# Exploring a nanobody's interface with a histidine kinase

The starting design is a 117-residue nanobody that sits against a mostly helical surface of its target, a histidine kinase from Hyphomicrobiales.

Target sequence: MDMNTAPIFAPPDNPCELRGDHRPVDLVFLSRQTGGDRALEEEVLRLFAKQAAMLGDDLRTLTDNEQRKRQAHTLKGAARAIGAFGLADHALQIETEPDNPAPVTALLREVGTVRDYIASLLR

Starting design: QVQLVESGGGLVQAGGSLRLSCAASGIIFINYAMAWYRQDPGKQRALVARILNSGSTKYDDSVKGRFTISRDNAKNTVHLQMNSLKPEDTAVYYCNALDLLLPKNYWGQGTQVTVSS

The predicted pose of the binder on its target:
Amino acid sequence: MDMNTAPIFAPPDNPCELRGDHRPVDLVFLSRQTGGDRALEEEVLRLFAKQAAMLGDDLRTLTDNEQRKRQAHTLKGAARAIGAFGLADHALQIETEPDNPAPVTALLREVGTVRDYIASLLR
Amino acid sequence: QVQLVESGGGLVQAGGSLRLSCAASGIIFINYAMAWYRQDPGKQRALVARILNSGSTKYDDSVKGRFTISRDNAKNTVHLQMNSLKPEDTAVYYCNALDLLLPKNYWGQGTQVTVSS
Repeated sequence: MDMNTAPIFAPPDNPCELRGDHRPVDLVFLSRQTGGDRALEEEVLRLFAKQAAMLGDDLRTLTDNEQRKRQAHTLKGAARAIGAFGLADHALQIETEPDNPAPVTALLREVGTVRDYIASLLR
Repeated sequence: QVQLVESGGGLVQAGGSLRLSCAASGIIFINYAMAWYRQDPGKQRALVARILNSGSTKYDDSVKGRFTISRDNAKNTVHLQMNSLKPEDTAVYYCNALDLLLPKNYWGQGTQVTVSS
């Protein structure tokens, strides 16, 4: 059963792997990335929740556009790797327009949604 | 900059033991899941054992009860104690580190284990 070869965490190869739900984290995608390793999934989710909060605070408080772009890029990559695709889309907006403040509110709301979802999964 | 250096492989008779070691540098070890994989000729690498920072372990069914994975976070090392070795355990064994924050896998260069009958 182990998904045991090349990098465990890779971006989706095929956009048609879109899931039929709008959950904050696509758990089918994550399960594929971890080969069904439940304890690994839980550790990844716990660390991502912390990281997303930190990067969200950075995007709210940093004034330097290059730093904001870098932090948004980091959040986008981590979110895509675990299946938080909606959050990744919000991070992409900031990465593309780092001087536009409007997307930050939507991103912070999605960070909160993702973190609450993860908390419900890990209880 | 991340480096994983395996040691401890070699030739051993069936029924014998080996202890593989992997020294990691350039990482904050507690942010990593550590593992040993094996590779047979012409096949993809297969998980043998993995250990999380919490101490949680997972083993391939073929090695349960014979192999033990352990990690020493103070020394940035992971070990695979291989007991009751069988000829079918012959393979190249790779140390793997998974950065849980990026995430991203890192691999060592591998160490040969050969078990003679």

All structures and changes in binding here come from computation, and none is confirmed by experiment. Numbering runs sequentially along each chain and follows no antibody scheme.

In the binder's CDR2 loop, Arg50 forms a salt bridge with target Asp37, with Lys58 and Leu52 packing nearby. In CDR3, Leu98, Leu100, Leu101 and Pro103 cover largely hydrophobic target residues, including Phe9, Leu40, Leu47 and Ala81. Each round modifies the running best and is compared with it.

## Round 1: tyrosine in place of Ala33, histidine in place of Leu98, proline in place of Leu101

Ala33 grazes target Leu40, Leu98 contacts Phe9 and Leu40, and Leu101 meets Leu47 while its backbone hydrogen-bonds to Gln51. Is the effect on affinity enhancing, neutral or detrimental?

Prediction: Detrimental. The pose shifts, and although Tyr33 reaches target Ile8 and Leu40, His98 loses Leu40. Pro101 lacks a backbone NH, which may explain the vanished hydrogen bond.

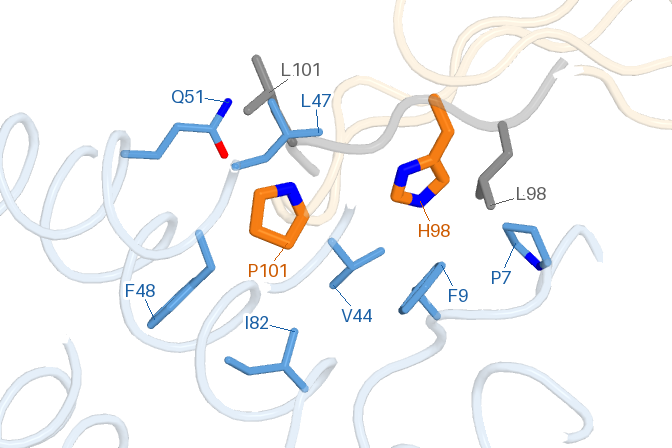
Proline in place of Leu101 and histidine in place of Leu98 near target Phe9, Leu47 and Gln51, with old side chains gray, new ones orange and target residues blue. Here and below, any dashes link polar atoms that lie close in one sampled model; a bond that most other predictions lack is treated as absent in the text.

## Round 2: alanine in place of Arg50, phenylalanine in place of Leu52, valine in place of Leu98

Arg50 pairs with target Asp37, Leu52 rests on Ala39 and Leu40, and Leu98 on Phe9 and Leu40. Do these replacements damage binding?

Prediction: They do, severely. No reliable pose emerges. Alanine cannot form the salt bridge, but any of the three could be responsible.

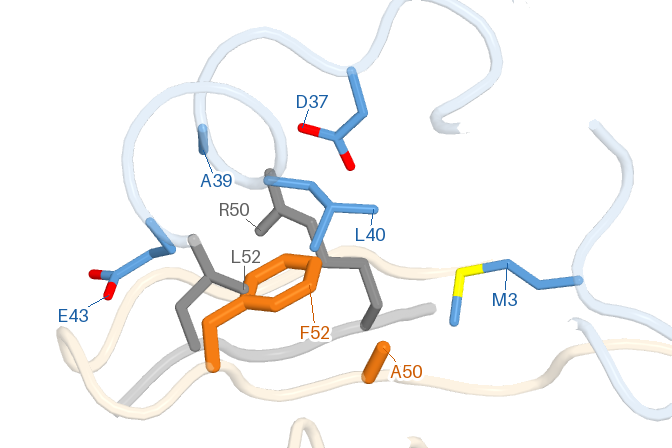
Phenylalanine in place of Leu52 and alanine in place of Arg50, near target Asp37, Ala39 and Leu40.

## Round 3: phenylalanine in place of Arg50 and Leu98, lysine in place of Leu52

The same residues cover target Asp37, Ala39, Leu40 and Phe9. Does this combination weaken binding?

Prediction: Yes, greatly. The model cannot place the binder with confidence. Removing the salt bridge and putting a charge beside target Leu40 are both plausible causes.

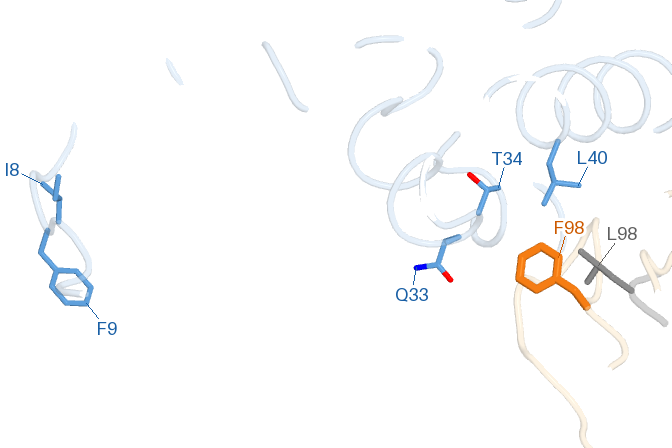
Phenylalanine in place of Leu98, near target Phe9 and Leu40.

## Round 4: glutamine in place of Leu100 and Asn105

Leu100 lies against target Glu43 and Leu47, while Asn105 skims Pro7, Ile8 and Phe9. Should I expect binding to stay intact or change?

Prediction: It changes, much for the worse, leaving no trustworthy pose. Polar glutamine probably suits target Leu47 poorly, though neither replacement is tested alone.

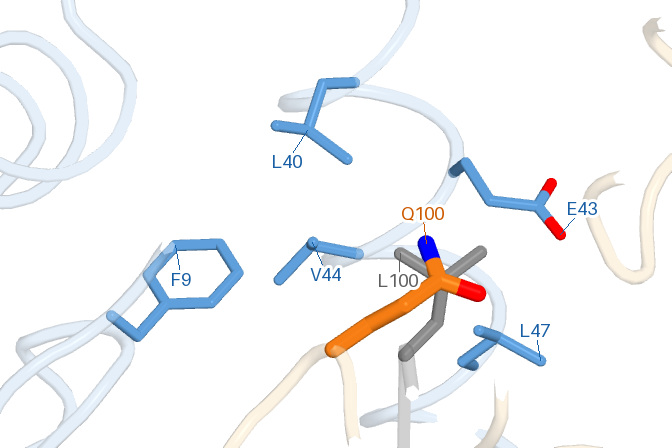
Glutamine in place of Leu100, near target Glu43, Val44 and Leu47.

## Round 5: lysine in place of Arg50, isoleucine in place of Leu98 and Leu100

Arg50 engages target Asp37, and the leucines cover Phe9, Leu40, Glu43 and Leu47. Do these replacements help or hurt?

Prediction: They hurt badly, and the pose is uncertain. Charge and hydrophobicity are preserved, so reach or shape probably matters.

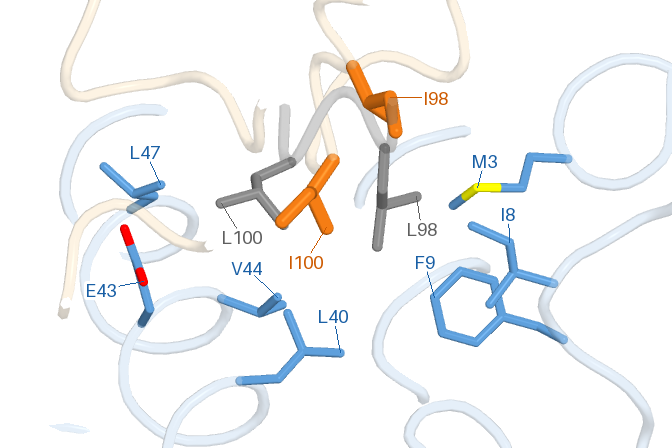
Isoleucine in place of Leu98 and Leu100, near target Phe9, Leu40 and Leu47.

## Round 6: phenylalanine in place of Leu52

Leu52 sits on target Ala39 and Leu40. Is this version a better binder than the running best?

Prediction: No, it is far poorer, with no convincing pose. The ring may be too bulky here, and could by itself account for round 2.

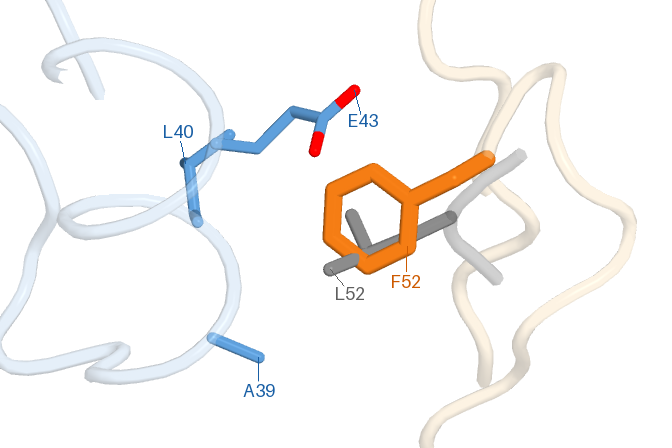
Phenylalanine in place of Leu52, near target Ala39, Leu40 and Glu43.

## Round 7: proline in place of Leu98

Leu98 contacts target Phe9 and Leu40. Would you class the effect as enhancing, neutral or detrimental?

Prediction: Roughly neutral, so the starting design stays. The pose shifts and Pro98 meets target Pro7 instead. New backbone hydrogen bonds from binder Asn53 and Ser54 to target Glu43 may offset the lost packing.

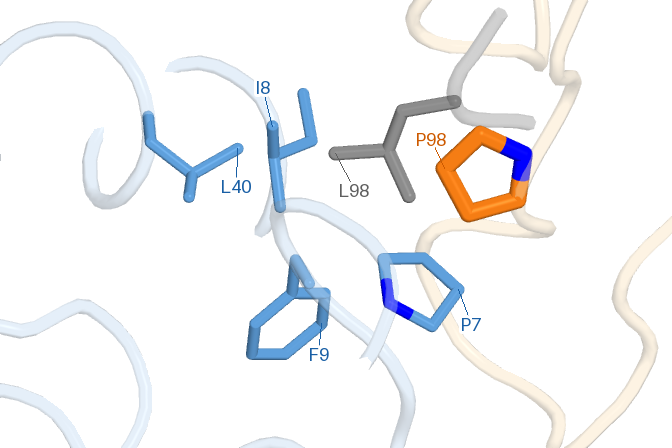
Proline in place of Leu98, near target Pro7, Phe9 and Leu40.

## Round 8: asparagine in place of Ser54, phenylalanine in place of Leu102

Ser54 has no steady contact, and Leu102 only brushes target Gly77 and Ala78. Is binding harmed?

Prediction: No, it improves, and this becomes the running best. Phe102 packs against target Gln51, Thr74 and Ala78. Asn54 grazes Glu43, which gains a hydrogen bond from binder Asn53. Either region could supply the benefit.

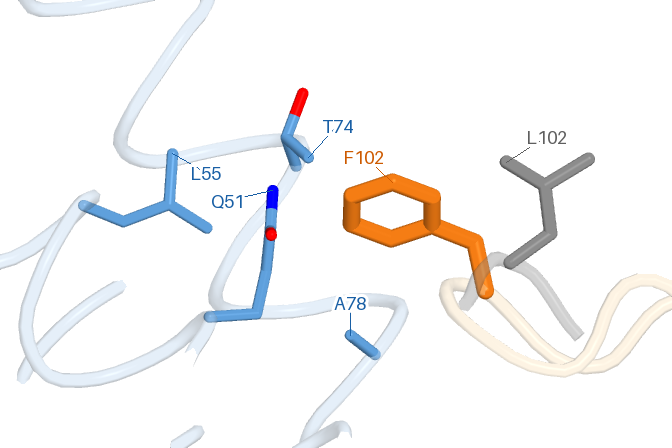
Phenylalanine in place of Leu102, near target Gln51, Thr74 and Ala78.

## Round 9: isoleucine in place of Leu52, asparagine in place of Ser56, tyrosine in place of Leu101

Leu52 contacts target Ala39 and Leu40, Ser56 skims Ala39, and Leu101 rests on Leu47. Does this set weaken binding?

Prediction: No, it strengthens it, and all three carry forward. Ile52 meets target Leu40 and Glu43, while Asn56 and Tyr101 keep their predecessors' contacts. The pose shifts, costing binder Asn53 its hydrogen bond but settling Pro103 against target Gln33, Val44 and Ile82, which may explain the gain.

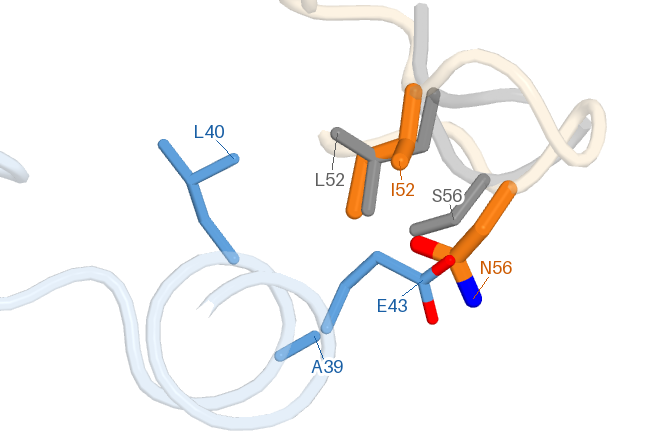
Isoleucine in place of Leu52 and asparagine in place of Ser56, near target Ala39, Leu40 and Glu43.

## Round 10: leucine in place of Pro103

Pro103 contacts target Gln33, Val44, Ala81 and Ile82, with a backbone hydrogen bond to Gln33. Will binding hold steady or change?

Prediction: It changes for the better, giving a new running best. Leu103 keeps those neighbours and probably fills their mostly hydrophobic pocket more fully. Hydrogen bonds to target Gln33 disappear, but binder Asn53 regains its bond to Glu43.

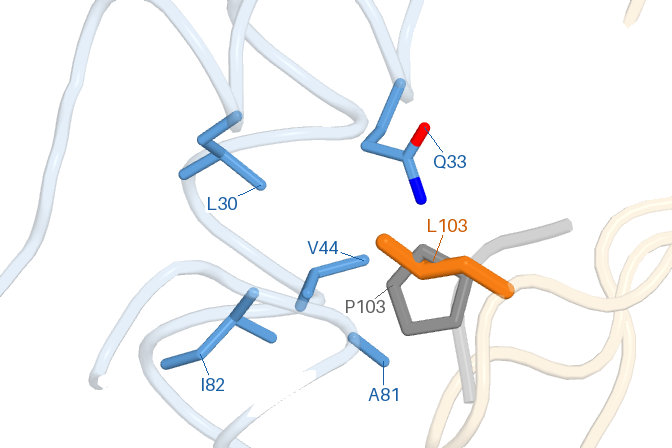
Leucine in place of Pro103, near target Gln33, Val44, Ala81 and Ile82.

## Round 11: tyrosine in place of Leu100, leucine in place of Tyr101, threonine in place of Phe102

Leu100 touches target Leu47, Tyr101 spans Leu47 and Gln51, and Phe102 covers Gly77 and Ala78. Does this help or hurt?

Prediction: It hurts considerably. Tyr100 adds target Leu40, Glu43 and Val44, and Leu101 keeps both partners, but Thr102 only grazes Ala81. Crowding at 100 or lost cover at 102 may be responsible.

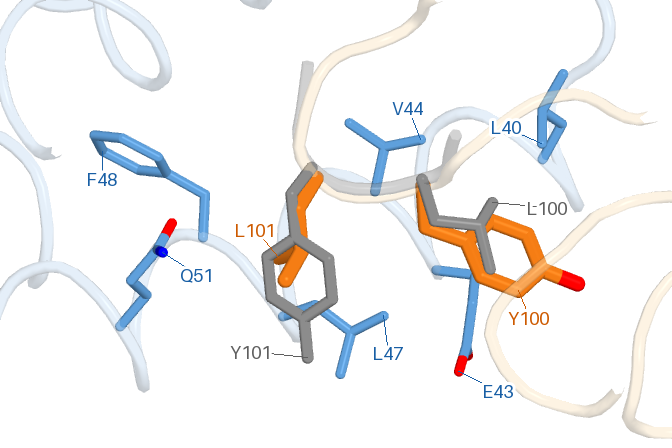
Tyrosine in place of Leu100 and leucine in place of Tyr101, near target Val44, Leu47 and Gln51.

## Round 12: phenylalanine in place of Ile52, methionine in place of Leu100

Ile52 now rests on target Ala39 and Glu43, and Leu100 on Leu47. Does this version beat the running best?

Prediction: No, it binds far more poorly. Both new residues touch more of the target, yet binder Asn53 loses Glu43 and Arg50 loses Leu40. As in round 6, the ring is a likely culprit.

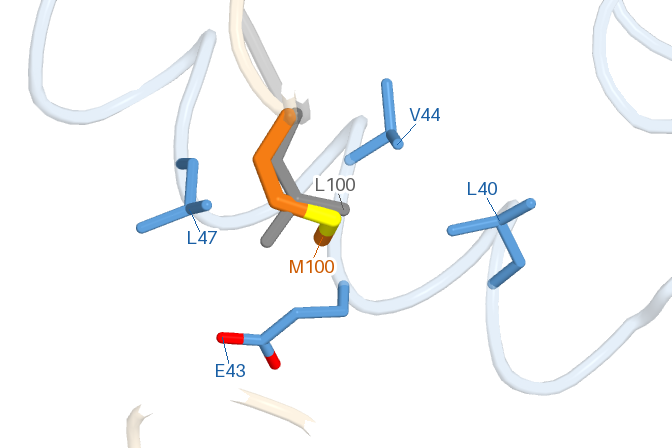
Methionine in place of Leu100, near target Leu40, Glu43, Val44 and Leu47.

## Round 13: arginine in place of Lys58, methionine in place of Leu98

Lys58 lies against target Asp37, and Leu98 against Leu40. Is the pair enhancing, neutral or detrimental?

Prediction: About neutral, and it is not kept. Arg58 preserves a positive charge beside target Asp37. Met98 only brushes Gln33 and Leu40, apparently at little cost.

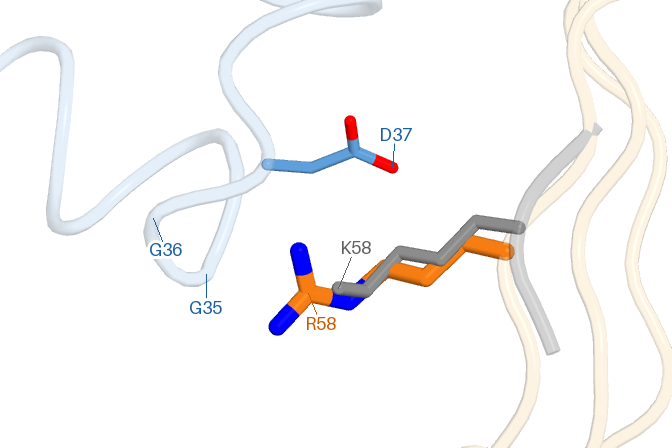
Arginine in place of Lys58, near target Asp37.

## Round 14: proline in place of Ile52, aspartate in place of Asn53, leucine in place of Phe102

Ile52 contacts target Ala39 and Glu43, Asn53 hydrogen-bonds to Glu43, and Phe102 covers Gly77 and Ala78. Does binding suffer?

Prediction: It does. Pro52 and Asp53 hardly reach target Glu43, and Leu102 keeps only Gly77. Aspartate probably repels the glutamate that asparagine bonded to.

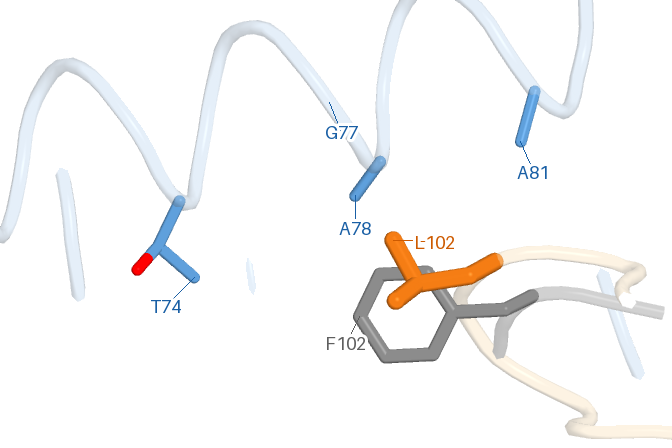
Leucine in place of Phe102, near target Gly77 and Ala78.

## Round 15: leucine in place of Phe102

Phe102 lies over target Gly77 and Ala78. Does this replacement alone weaken binding?

Prediction: No, binding looks essentially unaffected, and Phe102 stays. Leu102's contact with target Gly77 seems sufficient, which points to the CDR2 replacements as the cause in round 14.

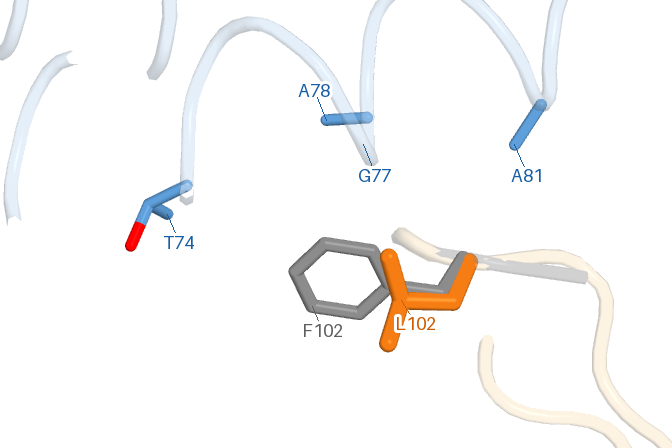
Leucine in place of Phe102, with target Thr74, Gly77, Ala78 and Ala81.

## Round 16: threonine in place of Ile52, leucine in place of Tyr101, phenylalanine in place of Leu103

Ile52 meets target Ala39 and Glu43, Tyr101 meets Leu47 and Gln51, and Leu103 sits among Gln33, Val44, Ala81 and Ile82. Should binding stay intact or change?

Prediction: It changes sharply for the worse. Thr52 hydrogen-bonds to target Glu43 as binder Asn53 lets go, and Leu101 gains contacts. Phe103 loses target Ala81 and Ile82, suggesting a poor fit in the pocket.

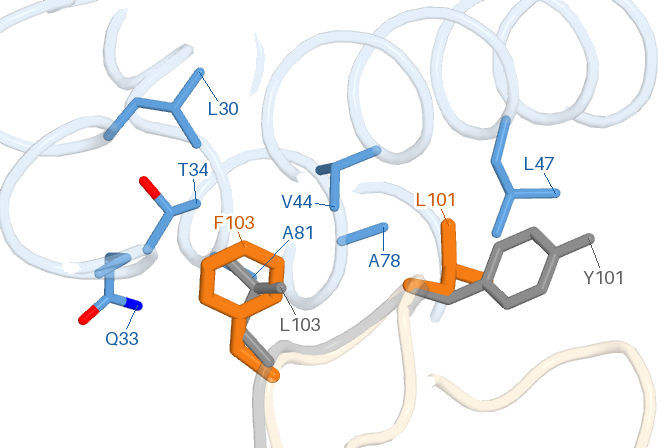
Phenylalanine in place of Leu103 and leucine in place of Tyr101, near target Gln33, Val44 and Leu47.

## Round 17: proline in place of Tyr101

Tyr101 spans target Leu47 and Gln51. Does proline help or hurt?

Prediction: It hurts greatly. Pro101 keeps target Leu47 but loses Gln51. Its small ring probably covers less of the helix and may constrain the loop.

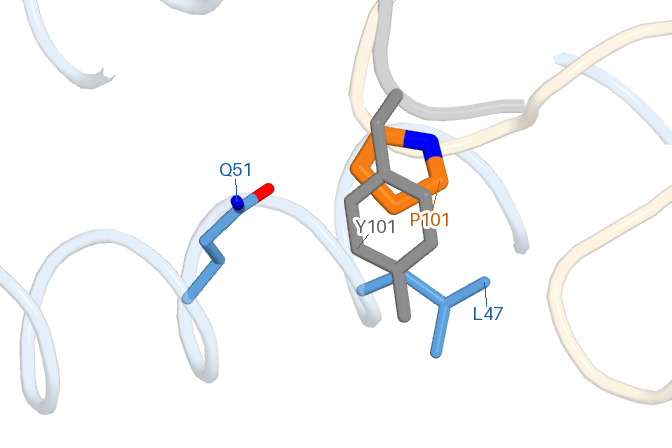
Proline in place of Tyr101, near target Leu47 and Gln51.

## Round 18: glutamate in place of Tyr101, leucine in place of Phe102, phenylalanine in place of Leu103

These residues cover target Leu47 and Gln51, Gly77 and Ala78, and the Val44 pocket, respectively. Is this a better binder than the running best?

Prediction: No, it is poorer. The pose shifts, and Phe103 packs widely while Glu101 and Leu102 make only glancing contact. A charge probably suits the surface at target Leu47 badly.

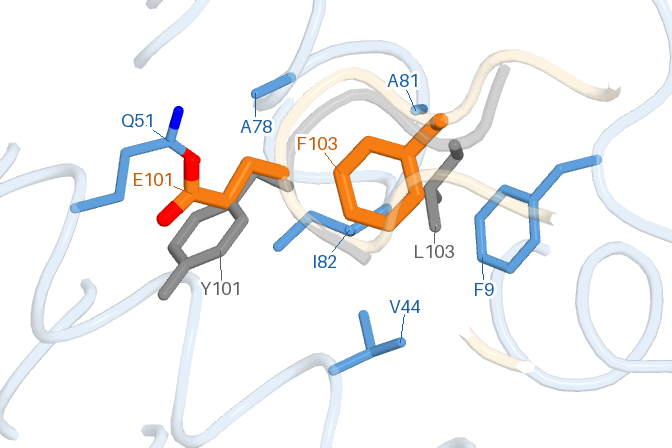
Phenylalanine in place of Leu103 and glutamate in place of Tyr101 near target Val44, Gln51 and Ala81, with the old binder laid onto the new pose.

## The overall best

The round 10 design is predicted to bind far better than the start, with a confidently modelled interface. It carries Ile52, Asn54, Asn56, Tyr101, Phe102 and Leu103.

Final design: QVQLVESGGGLVQAGGSLRLSCAASGIIFINYAMAWYRQDPGKQRALVARIINNGNTKYDDSVKGRFTISRDNAKNTVHLQMNSLKPEDTAVYYCNALDLYFLKNYWGQGTQVTVSS

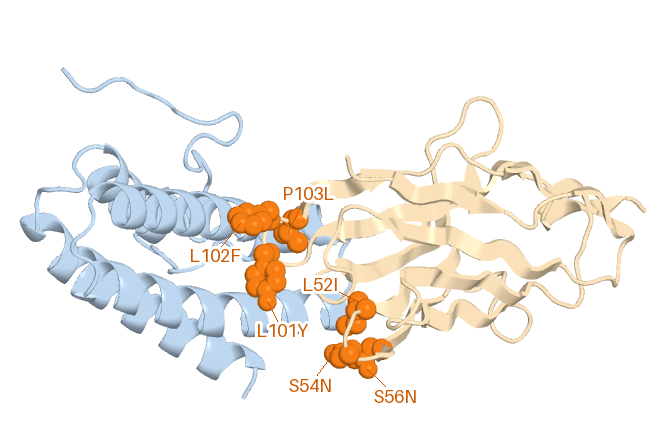
The final complex, with the target pale blue, the binder pale orange and side chains that differ from the start as orange spheres.

## What this target wants

In CDR3, the predictions favor hydrophobic side chains of fitting shape: leucine at 103 in the pocket of target Val44, Ala81 and Ile82, tyrosine at 101 across Leu47 and Gln51, and leucine at 100 on Leu47. Position 102 accepts phenylalanine or leucine over target Gly77, and 98 shows some tolerance.

In CDR2, they favor arginine at 50 and a positive residue at 58 beside target Asp37, a medium aliphatic residue at 52, and asparagine at 53 to hydrogen-bond with Glu43.

They most clearly disfavor phenylalanine at 52 and proline at 101. Replacing Arg50 or Leu100, acids at 53 or 101, and phenylalanine at 103 also look unfavorable, though these are tested only in combinations. Extra contacts alone do not bring better predicted binding.